# Recognizing a β-strand edge on a DUF4926 domain

An exposed β-strand edge poses a mixed chemical problem. A binder must replace the water around its backbone with well-aligned hydrogen bonds while accommodating the side chains nearby. On the target here, a DUF4926 domain-containing protein from Pedobacter, these range from aromatic rings to carboxylates.

Target sequence: MKILNQDTPTGELNDLKVGDKISNGIGTFGEIDSIIFESGDGYWEYTFALVGGDFIQVKKLIPTC

Starting minibinder, 85 residues: GPSLDELLLYPDGILRIRIVRKGNRITMTIRATSKKRSAVYTVEVKSYRMYKDEEDNHDYLAVEQDGKEYKFDLDKQRLVEVKEQ

The binder's first strand pairs with the target, its Ile17, Ile19 and Arg21 making backbone hydrogen bonds to target Ser39, Phe37 and Ile35, respectively. Other binder strands and a loop cover an aromatic patch formed by target Phe37, Trp44 and Tyr46. All structures and binding effects here are computed estimates that await experimental confirmation.

## The aromatic patch and the adjoining strand

D59N, in the binder's fourth strand, ranks higher than the starting design. Aspartate and asparagine both rest against target Trp44, so the gain may reflect the lower cost of shielding a neutral amide from water. D59N enters the parent sequence, the best design so far, on which each new variant is built.

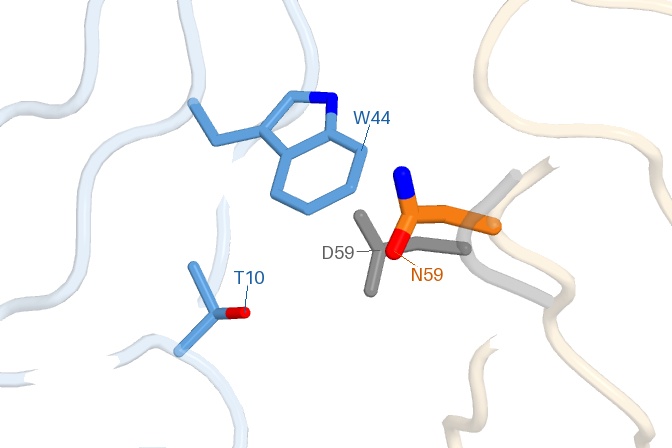
D59N beside target Thr10 and Trp44, with the old side chain gray, the new one orange and target residues blue. Only one of the repeated predictions is pictured each time, with dashes for its possible hydrogen bonds; a bond that most other predictions lack is treated as absent in the text.

I19K+L74S is expected to be a much weaker binder than the parent. Binder Ile19 and Leu74 had covered target Phe37 and Trp44, respectively, and the variant cannot be placed reliably on the target. Losing hydrocarbon cover for these rings is a plausible cause, though the two mutations cannot be judged separately.

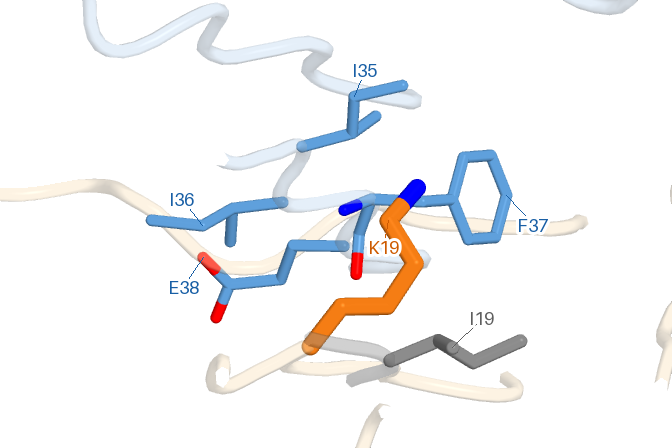
I19K laid onto the parent's pose, beside target Ile35, Ile36, Phe37 and Glu38.

I17Q+M50Y leaves the ranking about where it was. Binder Gln17 keeps the backbone bond to target Ser39, and Tyr50, like methionine, lies against target Asn14 and Phe37. Binder Arg16 adds contacts with target Ser39, Gly40 and Asp41, without evident net benefit.

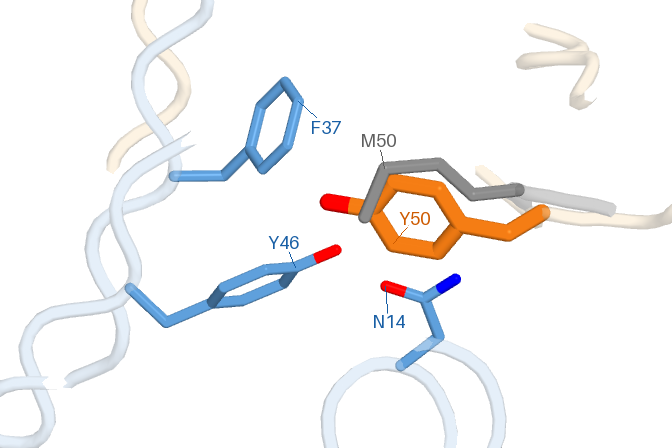
M50Y with target Asn14, Phe37 and Tyr46.

## Along the paired strands

With R21V, the design is expected to be a stronger binder. The backbone bond to target Ile35 remains, while arginine's contact with target Val18 disappears. The contacts alone do not explain the gain, but a compact, uncharged side chain may better suit these nonpolar neighbours. R21V joins D59N in the parent sequence.

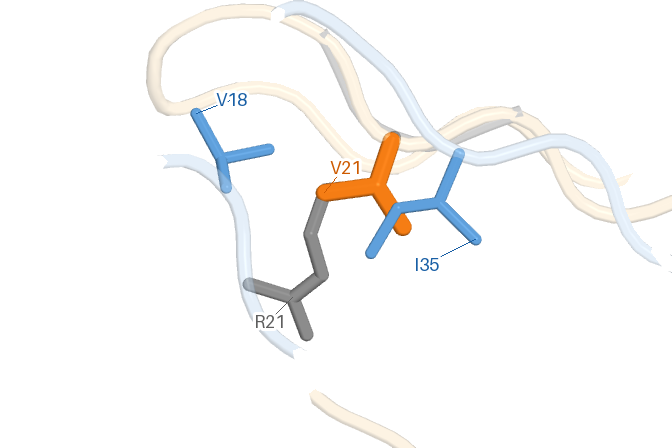
R21V near target Val18 and Ile35.

V21R+Q77K ranks far lower. Binder Arg21 retains the bond to target Ile35. Where Gln77 only grazed target Ser39 and Gly40, Lys77 makes a hydrogen bond to the Gly40 backbone and a salt bridge with target Asp41. Undoing R21V probably accounts for part of the fall, and the new polar contacts do not rescue the variant.

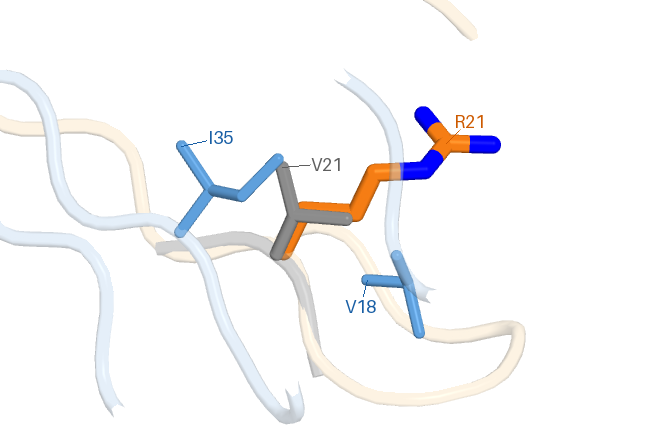
V21R beside target Val18 and Ile35.

R16S+I19M ranks about level with the parent. Binder Ser16 gives up arginine's salt bridge with target Asp41 and only brushes Ser39 and Gly40. Binder Met19 keeps the backbone bond to target Phe37 but loses isoleucine's packing there. Binder Leu74 now reaches that ring, perhaps compensating.

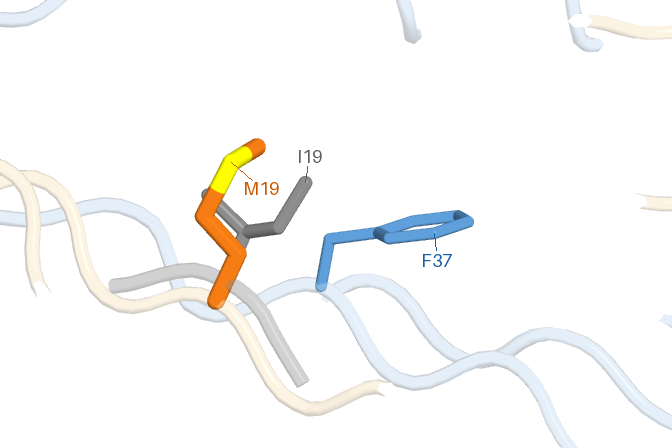
I19M next to target Phe37.

A weaker binder is expected from I17H+M50N. Binder His17 keeps the backbone pairing with target Ser39 and adds another hydrogen bond to it. Binder Asn50 touches and hydrogen-bonds to target Asn14 but loses methionine's contact with Phe37. That loss may outweigh the added bonds, even with binder Leu74 now meeting the ring, although neither mutation is tested alone.

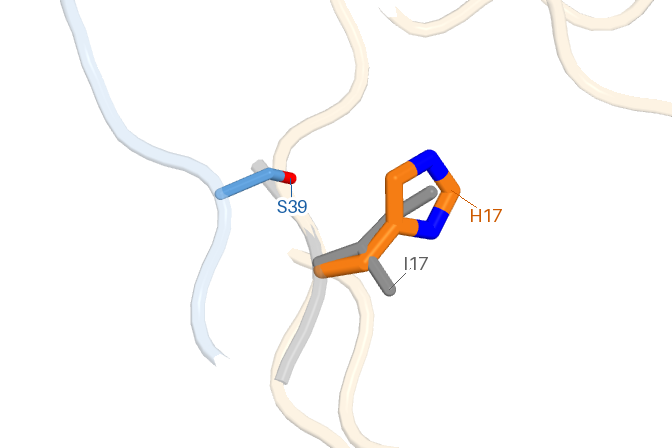
I17H with target Ser39.

R18E+I19P ranks far below the parent. No reliable bound arrangement emerges, whereas binder Arg18 had rested on target Ile36, and Ile19 had both paired with and covered target Phe37. Proline lacks the amide hydrogen used in strand pairing, and glutamate would bring negative charge near target Glu38. Either could disrupt the interface.

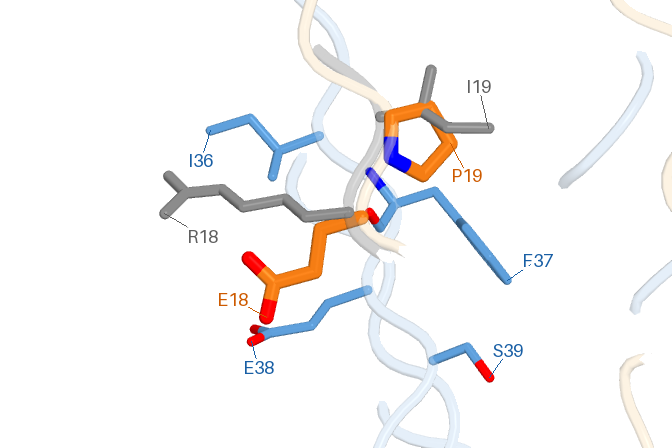
R18E+I19P laid onto the parent's pose, opposite target Ile36, Phe37, Glu38 and Ser39.

## Opposite target Ile35 and Ile36

V21K ranks lower than the parent. The backbone bond to target Ile35 persists, which points to the side chain. Like arginine, lysine is long and positively charged, and it probably suits this nonpolar setting poorly.

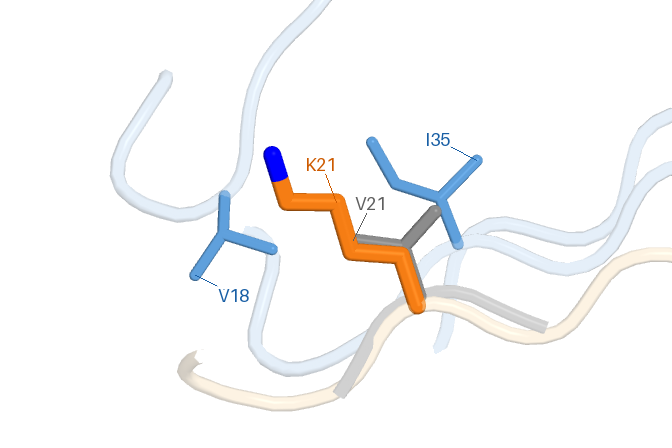
V21K near target Val18 and Ile35.

V20I makes little difference to the ranking. Both side chains lie against target Ile36, and the extra carbon appears to add nothing useful.

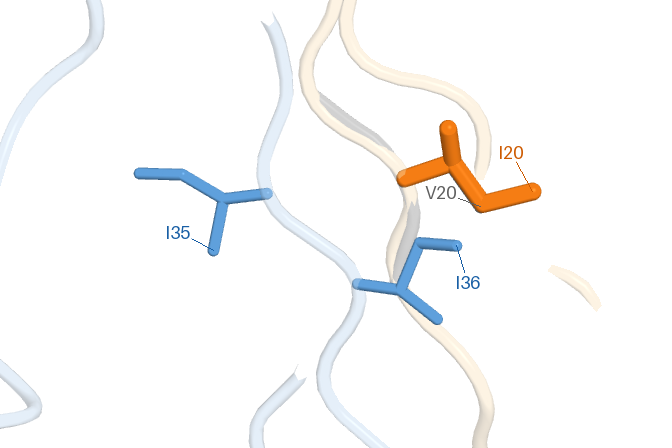
V20I alongside target Ile35 and Ile36.

For V21A, expected binding is essentially unchanged. Alanine preserves the backbone bond to target Ile35, and binder Leu74 gains contact with target Phe37. Valine's bulk thus seems dispensable, though the parent retains it.

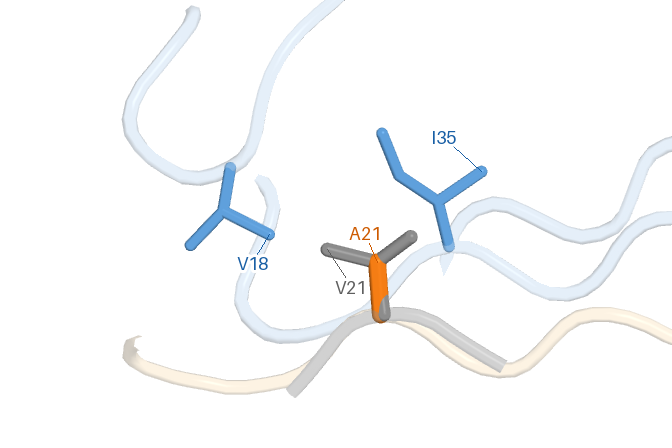
V21A with target Val18 and Ile35.

## Around target Phe37

M50I ranks on a par with the parent. Isoleucine maintains methionine's contacts with target Asn14 and Phe37 and also reaches Trp44. The position appears to accept hydrophobic side chains of different shapes.

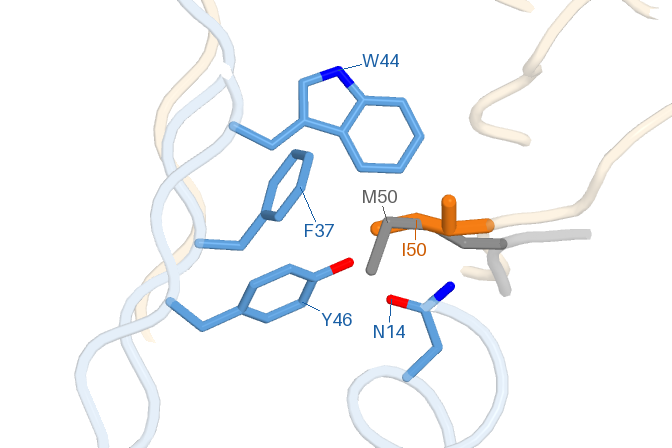
M50I among target Asn14, Phe37, Trp44 and Tyr46.

I19L+K52I is expected to be a stronger binder. Binder Leu19 holds the backbone bond to target Phe37 without isoleucine's packing, while Ile52 meets target Thr10, where lysine had no steady contact. Elsewhere, binder Arg16 and Met50 gain packing against target Asp41 and Tyr46, respectively, and binder Asn59 hydrogen-bonds to target Asn14. A broader, better-seated interface may explain the gain, but neither mutation can claim it alone. Both enter the parent sequence.

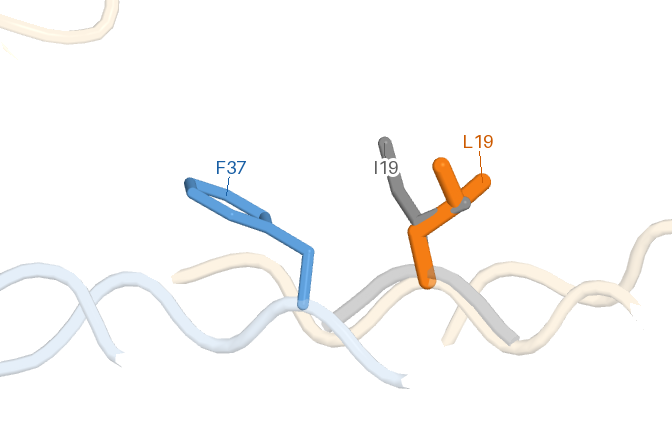
I19L beside target Phe37.

## The strand ends and the surface near target Trp44

V21T ranks far lower than this new parent. The backbone bond to target Ile35 survives, binder Ile17 gains a hydrogen bond to target Ser39, and Leu19 settles against target Phe37. However, binder Met50 and Ile52 lose their contacts with target Tyr46 and Thr10, and Asn59 loses its bond to target Asn14. Threonine resembles valine in shape, so its hydroxyl may be poorly accommodated, shifting how the binder sits.

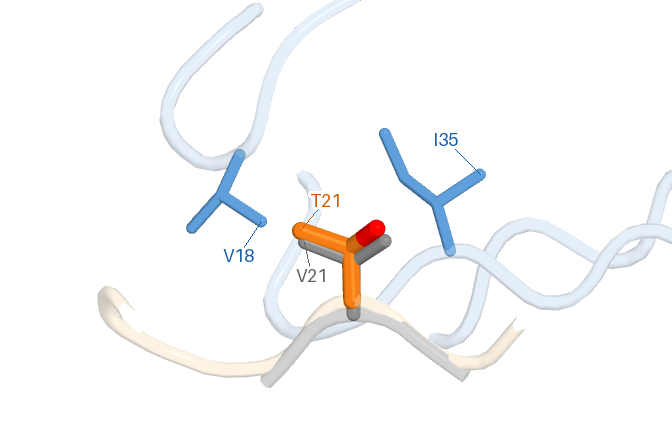
V21T next to target Val18 and Ile35.

The ranking holds about steady with I17N+K22H. Binder Asn17 still pairs with target Ser39. Binder His22 keeps lysine's contact with target Ser34 but lacks its salt bridge to Asp33, and binder Arg18 no longer lies against target Ile36. Neither lost interaction seems essential in this combination.

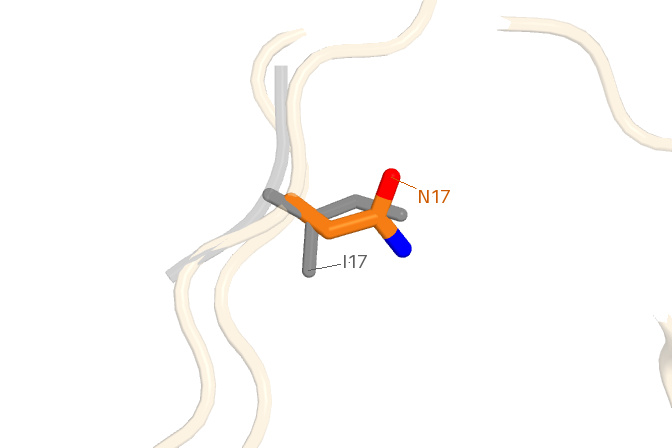
I17N, with no target residue close enough to be drawn.

N59R is expected to be a far weaker binder. Arginine still touches target Trp44 and reaches Thr10, but forfeits asparagine's hydrogen bonds to target Asn14 and Tyr46. Binder Met50 also loses target Tyr46, and binder Arg16 loses both its packing and its salt bridge with target Asp41. A long, charged side chain here seems to disturb the fit well beyond its own neighbourhood.

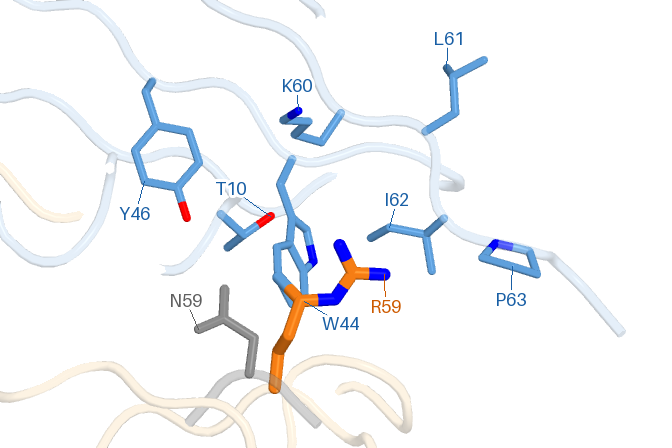
N59R amid target Thr10, Trp44, Tyr46 and Lys60 through Pro63.

## The interface as a whole

The best design carries I19L+R21V+K52I+D59N. It ranks far higher than the start, and its interface is predicted with confidence.

Final sequence: GPSLDELLLYPDGILRIRLVVKGNRITMTIRATSKKRSAVYTVEVKSYRMYIDEEDNHNYLAVEQDGKEYKFDLDKQRLVEVKEQ

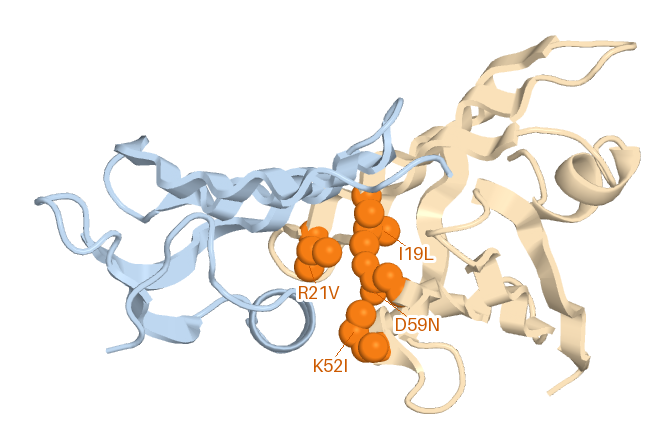
The final complex, with the target pale blue, the binder pale orange and side chains that differ from the start as orange spheres.

The predictions favor a binder strand whose positions 17, 19 and 21 pair with the backbone of target Ser39, Phe37 and Ile35. Position 17 accepts several side chains, while 19 fares well with hydrophobic ones. Position 21 is more selective, preferring small, nonpolar valine or alanine. The flanking salt bridges from binder Arg16 and Lys22 appear less important.

Across the aromatic patch, they favor hydrophobic side chains at binder positions 50 and 74, and a neutral asparagine at 59 that can rest on target Trp44 while bonding to Asn14 and Tyr46. Binder Ile52, favored together with Leu19, extends this surface to target Thr10.

The predictions argue against arginine, lysine or threonine at binder position 21, and against aspartate or arginine at 59. On the evidence of paired mutations only, they also discourage lysine or proline at 19, glutamate at 18, and small polar residues at 50 or 74.